User: A phenylalanine on one of the target's loops meets several side chains of the starting binder. What surrounds it? The target is the biotin carboxyl carrier protein subunit of a bacterial acetyl-CoA carboxylase.

Target: MEQNFKVKVNDSLDFSIRSAQAEKLDLVNTSPSGYHILHKNKAFKAKLILDDFQKKQYTIRINSNTYQVTILDELDLLIEKMGFSSGNNKKMNHIKAPMPGIIIGLEIKEGDAIKEGDTLLILEAMKMENAITSPKDGIVKSIHIKLNDTVEKGKLLIELE

Starting minibinder: PSEEEMIEMMILILRFLAAVLRDRLENGDLSGEARRMIRRNAEILEAVIAGLERELAEIEARQ

The two are predicted to dock like this:
């Protein structure tokens, strides 16, 4: 009945949401891919750099900043989950950072017993809190980070037995 | 930037993209398959934008 969607910006920020209505933006086209935006009494210069609608991937520039947007529907999320499970099933013992950020919460200690879905830590990216959960039942073998550490995508955070 | 400012920027980013896609649907010379794909993408973006607007409104209400 309700559908779940995800949009990723710069591969580090996820939004999951049910369908809803959105307002239109005041937009003026100045060239095939160039635009001027008036929003809340501020003017922005925007450009569509990459349009890969088949892969649902777009790159846009707003003023001096570039953003990569990826749109995921329910099928894409299922495929991502299967790919994550397939790639992680044989090495589910290693919990790695899915994106760069700062450790702002650490919910576990070495030796703790945990269940699938338990929150292990909180990673802040772009001022958004991201809960990192356990992929399986297990025991915390080692913790490779501490509160306030800055981590890169792929950094080993927690090892399970 | 504040949580509100970050969410506002995300809304701006996604609204821009959705508007470009809607312009292509209205004024573009698209195959039927391309039109369906682009419409779907625009609908998803619009749904995410609305959710972000609700989240922003909730944050503003706390202040």
């Amino acid at each position: 009945m309700e559908q779940n969607f995800k949009v990723k910006v710069n591969d580090s920020l996820d939004f999951s949401i049910r369908s809803a209505q959105a307002e239109k933006l005041d937009l003026v086209n100045t060239s095939p891919s160039g635009y001027h935006i008036l929003h809340k009494n501020k003017a922005f210069k925007a450009k569509l750099i990459l349009d890969d609608f088949q892969k649902k991937q777009y790159t846009i520039r707003i003023n001096s900043n570039t953003y990569q947007v990826t749109i995921l529907d329910e099928l894409d999320l299922l495929i991502e989950k299967m790919g994550f499970s397939s790639g992680n099933n044989k090495k589910m013992n290693h919990i790695k950072a899915p994106m760069p950020g700062i450790i702002i919460g650490l919910e576990i200690k070495e030796g703790d017993a945990i269940k699938e879905g338990d929150t292990l830590l909180i990673l802040e990216a772009m001022k958004m809190e991201n809960a990192i959960t356990s992929p399986k039942d297990g025991i915390v073998k080692s913790i490779h980070i501490k509160l306030n550490d800055t981590v890169e995508k792929g950094k080993l955070l927690i090892e399970l037995e | 930037p504040s949580e509100e400012e970050m969410i506002e920027m995300m809304i701006l980013i996604l609204r821009f993209l959705a508007a470009v896609l809607r312009d292509r649907l209205e004024n573009g010379d698209l195959s039927g398959e391309a039109r369906r794909m682009i419409r779907r993408n625009a609908e998803i973006l619009e749904a995410v934008i609305a959710g972000l607007e609700r989240e922003l409104a909730e944050i503003e209400a706390r202040q």

Model: That is the target's Phe53, touched by Ala34, Met37 and Ile38 on the binder's second helix. Nearby, the binder's Asn41 hydrogen-bonds to the target's Phe53 backbone and Tyr58. The first helix lies along largely hydrophobic target strands, with salt bridges at the margins. All structures and binding outcomes here are computed, and none has been measured.

User: What happens with L14R, A34V and L45W?

Model: This step is predicted to bind worse. The binder's Leu14 and Leu45 originally touch the target's Val7, and Ala34 meets its Phe53. Added charge or bulk may disturb that packing, but no reliable pose emerges to show how. The start remains the running best.

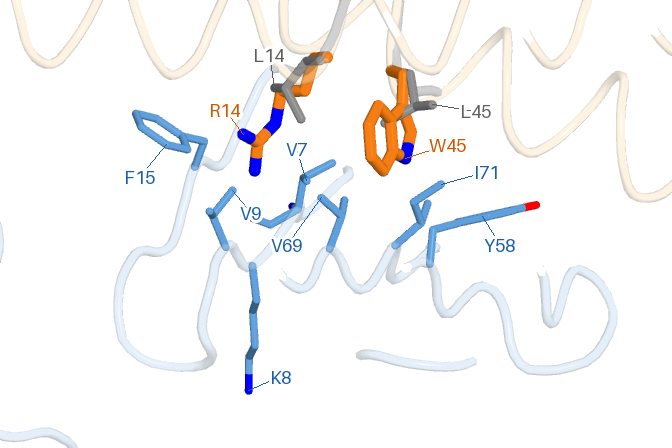
L45W and L14R laid onto the earlier pose near target Val7, Val69 and Ile71, with old side chains gray, new ones orange and target residues blue. Throughout, dashed lines are the polar contacts of just the one model drawn; the text follows the consensus of the predictions, so the two can differ.

User: And N41Y alone?

Model: Predicted binding is worse, so Asn41 stays. The variant's placement is uncertain, but a tyrosine ring probably cannot reproduce the small amide's hydrogen bonds to the target's Phe53 backbone and Tyr58.

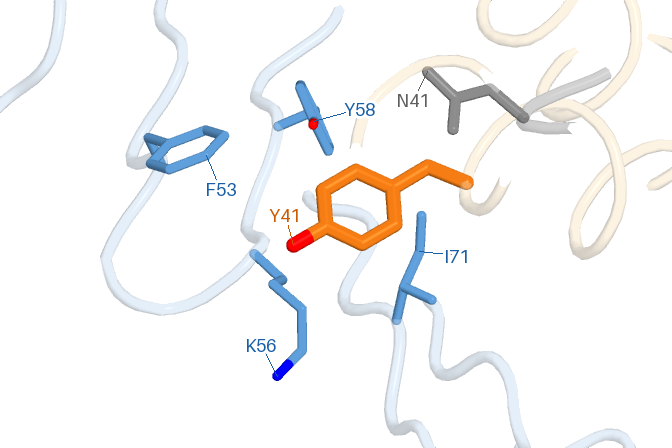
N41Y with target Phe53, Lys56, Tyr58 and Ile71.

User: How about F16Y, L17I and V20R?

Model: The trio is predicted to bind worse and is dropped. The original residues cover a hydrophobic stretch that includes the target's Tyr35, Ile37, Ile60 and Val69. Burying a hydroxyl or a charge there could be costly, though no dependable pose supports that inference.

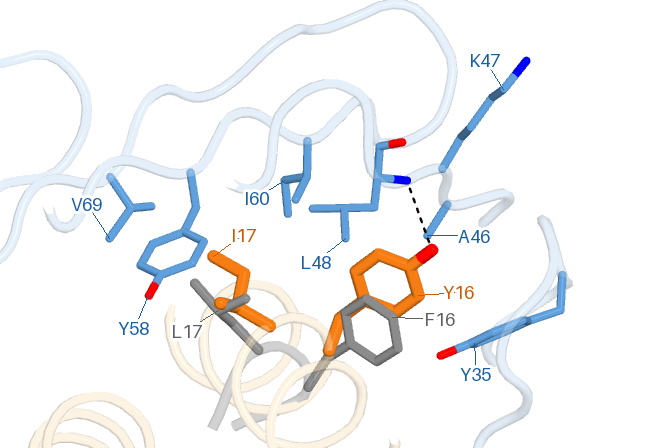
F16Y and L17I with target Tyr35, Tyr58, Ile60 and Val69.

User: What do M6D, F16Q and V48M do?

Model: They leave predicted binding about the same and are not kept. As the pose shifts, the binder's Gln16 trades phenylalanine's broad contacts for the target's Ile62. Meanwhile, Met48 reaches the target's Phe15 and Ser16, and Asp6 its Leu13, so gains may offset losses.

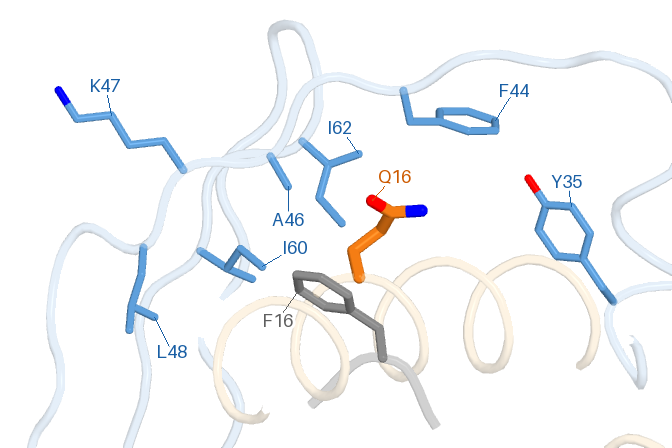
F16Q with target Tyr35, Phe44, Ile60 and Ile62.

User: What about M6R, M9N and L17Y?

Model: This variant is predicted to bind far worse and is discarded. Of the replaced residues, only Leu17 has firm contacts, with the target's Tyr58 and Val69. Tyrosine may crowd that spot, but with combined edits and an uncertain pose, the cause stays open.

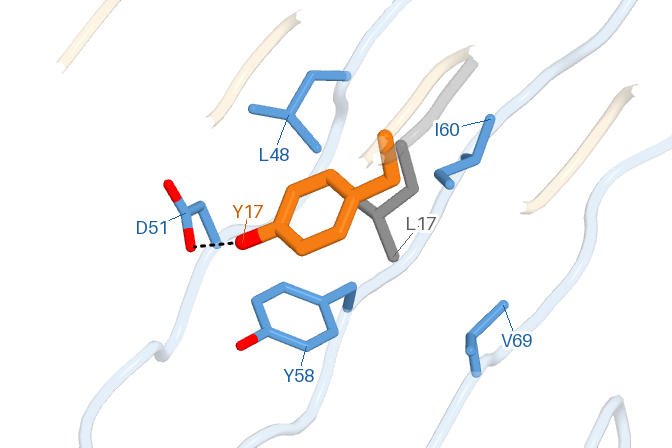
L17Y with target Tyr58, Ile60 and Val69.

User: Do I13L, R15K and F16W change anything?

Model: Yes, they are predicted to bind worse, and the start still leads. The binder's Ile13 and Phe16 originally share the target's Ile60, while Arg15 pairs with its Glu23. These edits preserve chemical character, so shape may matter, though the new contacts cannot be established.

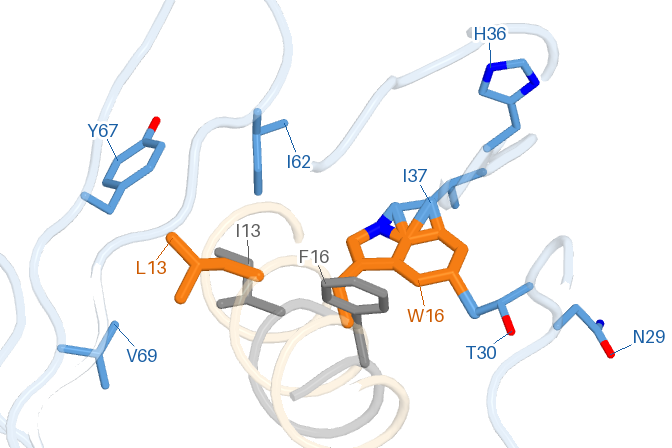
F16W and I13L with target Ile37, Ile62, Tyr67 and Val69.

User: And S2P, I13F and A34L?

Model: The prediction is worse binding, so none is kept. The binder's Ser2 has no steady contact, while the other edits enlarge side chains facing the target's Tyr67 and Phe53. Crowding is plausible, but the model cannot place this binder reliably.

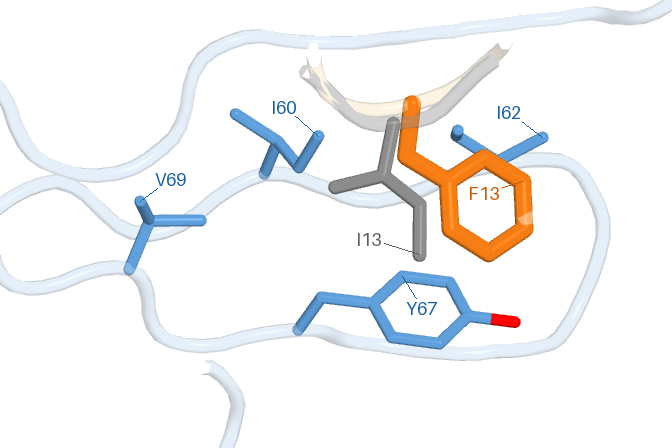
I13F laid onto the earlier pose with target Ile60, Ile62, Tyr67 and Val69.

User: How does M10R fare?

Model: It is predicted to bind better and becomes the running best. Methionine rests on the target's Val9, Leu13 and Phe15, whereas arginine only grazes Val9. Elsewhere, the target's Glu23 loses both its salt bridge to the binder's Arg15 and an unfavorable approach by Glu53. These contacts do not clearly explain the gain.

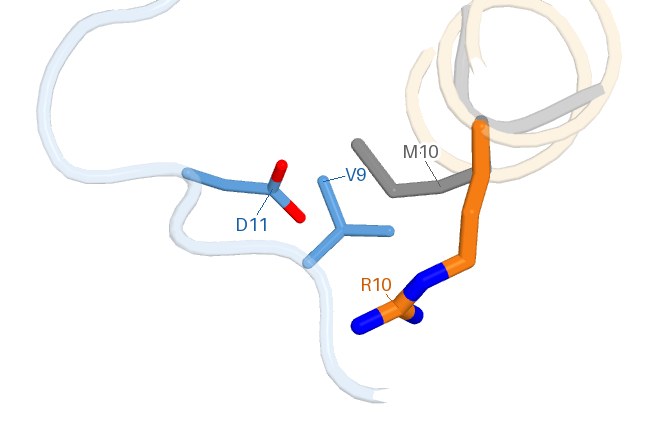
M10R with target Val9 and Asp11, the old binder laid onto the new pose.

User: What about R15F, V48I and E53D?

Model: Together they are predicted to bind worse and are set aside. The binder's Phe15 and Ile48 gain packing, but Asp53 sits near the target's Glu23, where like charges may repel. The binder's Leu14, Leu17 and Leu45 also lose hydrophobic contacts.

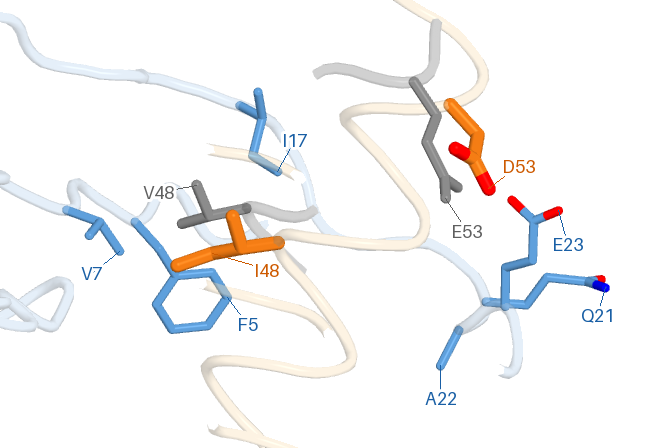
V48I and E53D with target Phe5, Val7, Ile17 and Glu23.

User: And N41Q?

Model: Glutamine is predicted to bind better, giving a new running best. In a shifted pose, it keeps the hydrogen bonds to the target's Phe53 backbone and Tyr58 and adds packing against Lys56 and Tyr58. Its extra methylene seems to improve the fit while preserving the amide that tyrosine lacks.

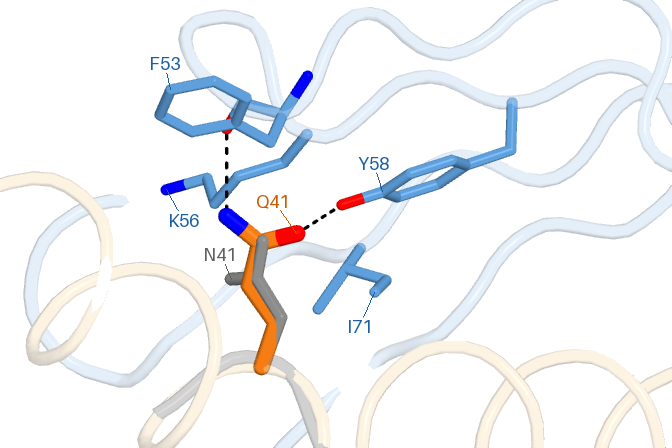
N41Q with target Phe53, Lys56, Tyr58 and Ile71, the old binder laid onto the new pose.

User: Does L21M matter?

Model: Predicted binding is essentially unchanged, and Leu21 stays. Both side chains lie against the target's Tyr58, suggesting that either aliphatic shape serves.

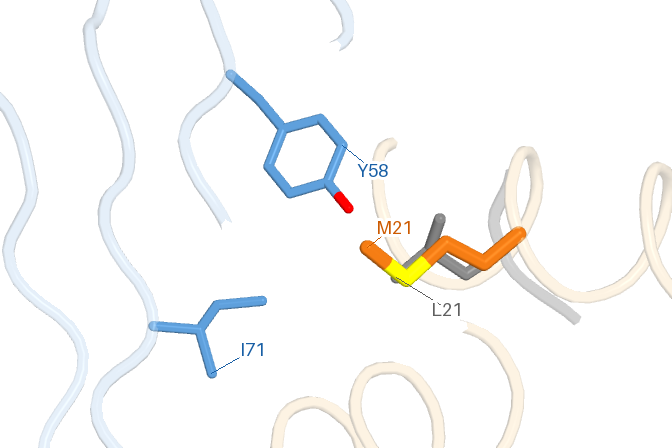
L21M with target Tyr58 and Ile71.

User: What comes of R10F, F16M and I38L?

Model: The design is predicted to bind far worse and is dropped. In the running best, Arg10 now hydrogen-bonds to the target's Ser12 and pairs with Asp14, which phenylalanine cannot do. The pose shifts, and the binder's Met16 loses the target's Tyr35 and Ile60, among others, while Leu38 keeps Phe53. Either loss could contribute.

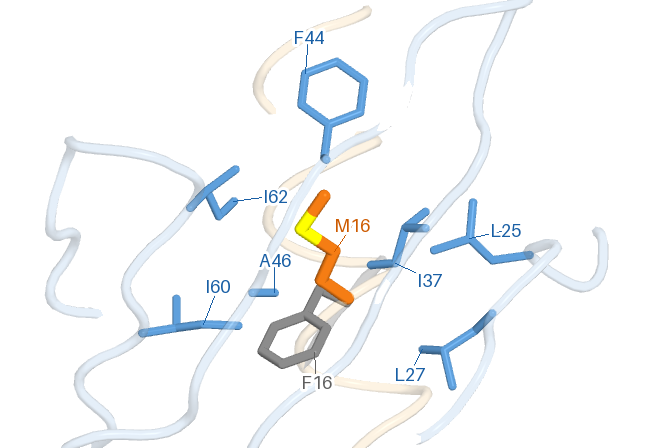
F16M with target Ile37, Phe44, Ile60 and Ile62.

User: How about M6R, I13V and V20I?

Model: This combination is predicted to bind better and becomes the running best. The binder's Arg6 hydrogen-bonds to the backbone of the target's Glu116, and Arg10 gains a salt bridge with that glutamate. Val13 keeps the target's Tyr67 but releases Ile62, while Ile20 stays on Tyr35. The new polar contacts may explain the gain, though no edit is isolated.

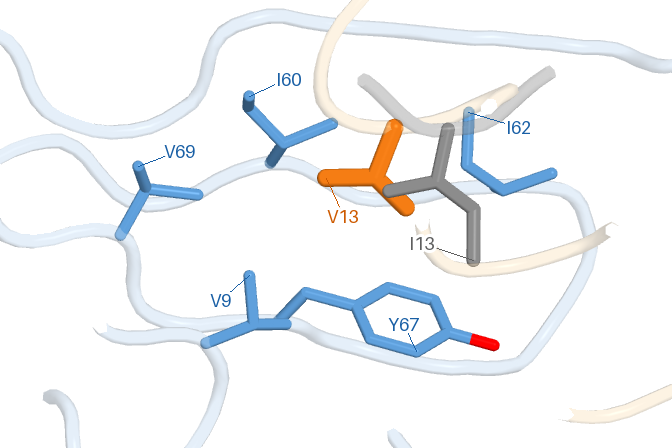
I13V with target Ile62, Tyr67 and Val69.

User: And P1M, I20M and A50G?

Model: Binding is predicted to stay about level, so they are not adopted. The binder's Met20 touches the target's Leu48 as well as Tyr35, while positions 1 and 50 give up peripheral contacts. Small changes may cancel.

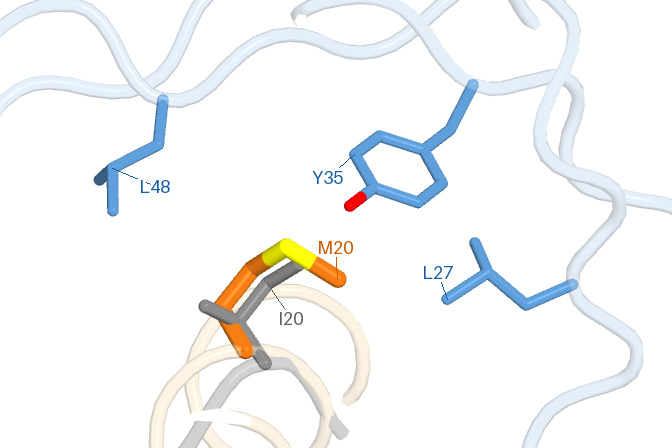
I20M with target Leu27, Tyr35 and Leu48.

User: What do R15M, A19S and A47G give?

Model: They give a design predicted to bind better, which takes over as the running best. The binder's Met15 keeps the target's Glu23 and Leu25 and adds His39, while Ser19 and Gly47 make only glancing contact. Arg6 gains a salt bridge with the target's Asp118 as Glu8 loses one with its Lys40. The Met15 packing and the new ion pair may both help.

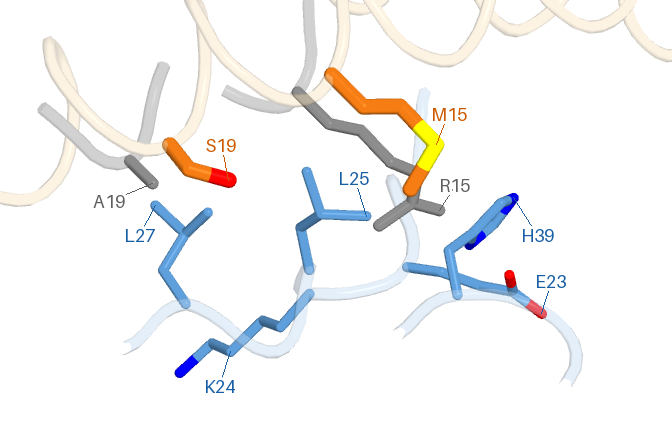
R15M and A19S with target Glu23, Leu25, Leu27 and His39.

User: What about R10M, V13I and M15R?

Model: These reversions are predicted to bind far worse and are rejected. The binder's Ile13 regains the target's Ile62, and Arg15 pairs with its Glu23. However, Met10 cannot form the salt bridge to the target's Glu116, and Arg6 loses Lys115 and Asp118. Losing that charged patch probably outweighs the gains.

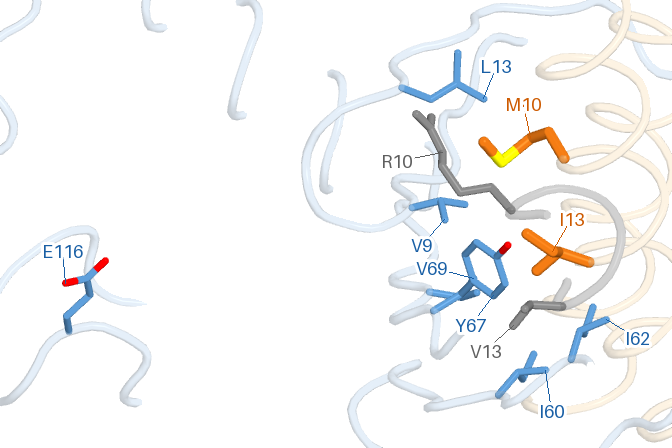
V13I and R10M with target Val9, Ile62, Tyr67 and Glu116.

User: And E46R?

Model: The charge reversal makes no appreciable predicted difference, so Glu46 stays. Glutamate touches the target's Ala22, and arginine just brushes its Ser19. Neither forms a salt bridge, which may explain the indifference.

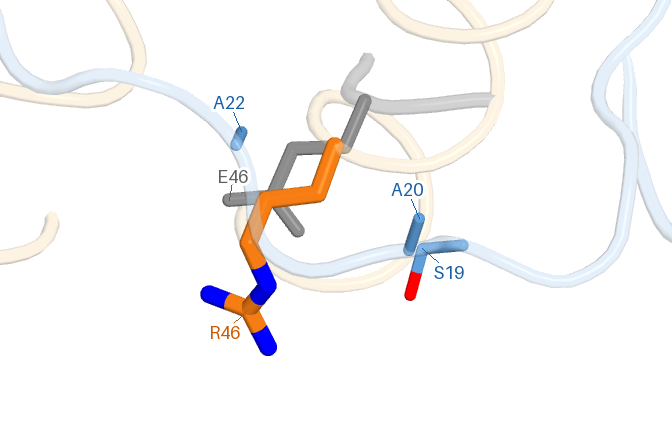
E46R with target Ser19, Ala20 and Ala22.

User: How do R10L, L21F and A34W fare?

Model: They are predicted to bind far worse and are not kept. The binder's Phe21 retains the target's Tyr58, and Trp34 adds Pro98 to its Phe53 contact. Leu10 trades the target's Glu116 for Val9, Leu13 and Phe15, and Arg6 again loses Asp118. Extra hydrophobic contact apparently cannot replace those salt bridges, though the larger rings may also contribute.

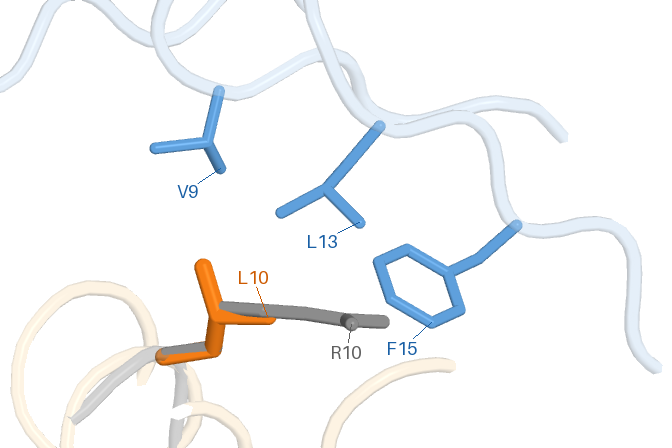
R10L with target Val9, Leu13 and Phe15, the old binder laid onto the new pose.

User: Which design is best overall?

Model: The one carrying M6R, M10R, I13V, R15M, A19S, V20I, N41Q and A47G. It is predicted to bind far better than the start, with a confidently modelled interface.

Final binder: PSEEERIEMRILVLMFLASILRDRLENGDLSGEARRMIRRQAEILEGVIAGLERELAEIEARQ

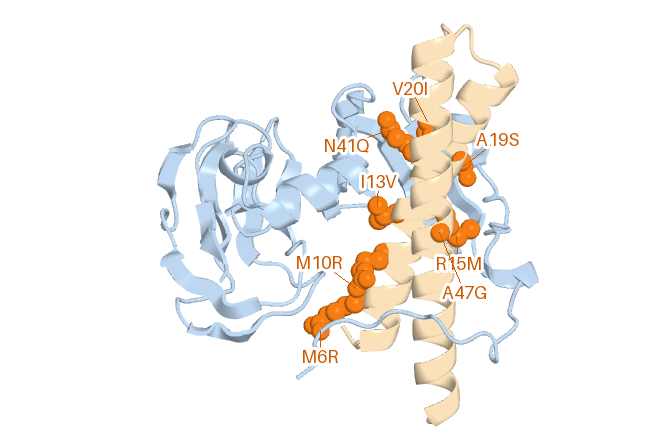
The whole final complex, with the target pale blue, the binder pale orange and side chains that differ from the start as orange spheres.

User: What does this target want from a binder?

Model: The predictions favor a hydrophobic first helix with positive charge near its beginning. The binder's Leu12, Met15, Phe16, Leu17 and Ile20 cover the target surface around Leu25, Tyr35, Ile37 and Ile60, while Val13 meets Tyr67 and Leu21 meets Tyr58. Arginines at binder positions 6 and 10 pair with the target's Asp118 and Glu116, and Arg24 pairs with its Asp51.

On the second helix, they favor an amide at position 41, preferably glutamine, bonding to the target's Phe53 backbone and Tyr58. The binder's Ala34, Met37 and Ile38 pack around that Phe53. Methionine at binder position 21 and arginine at 46 appear tolerated.

The predictions argue against tyrosine at binder position 41 and against replacing Arg10 with a hydrophobic residue. Larger side chains at 13, 16, 17 or 34 also warrant caution, although that evidence comes only from combined edits.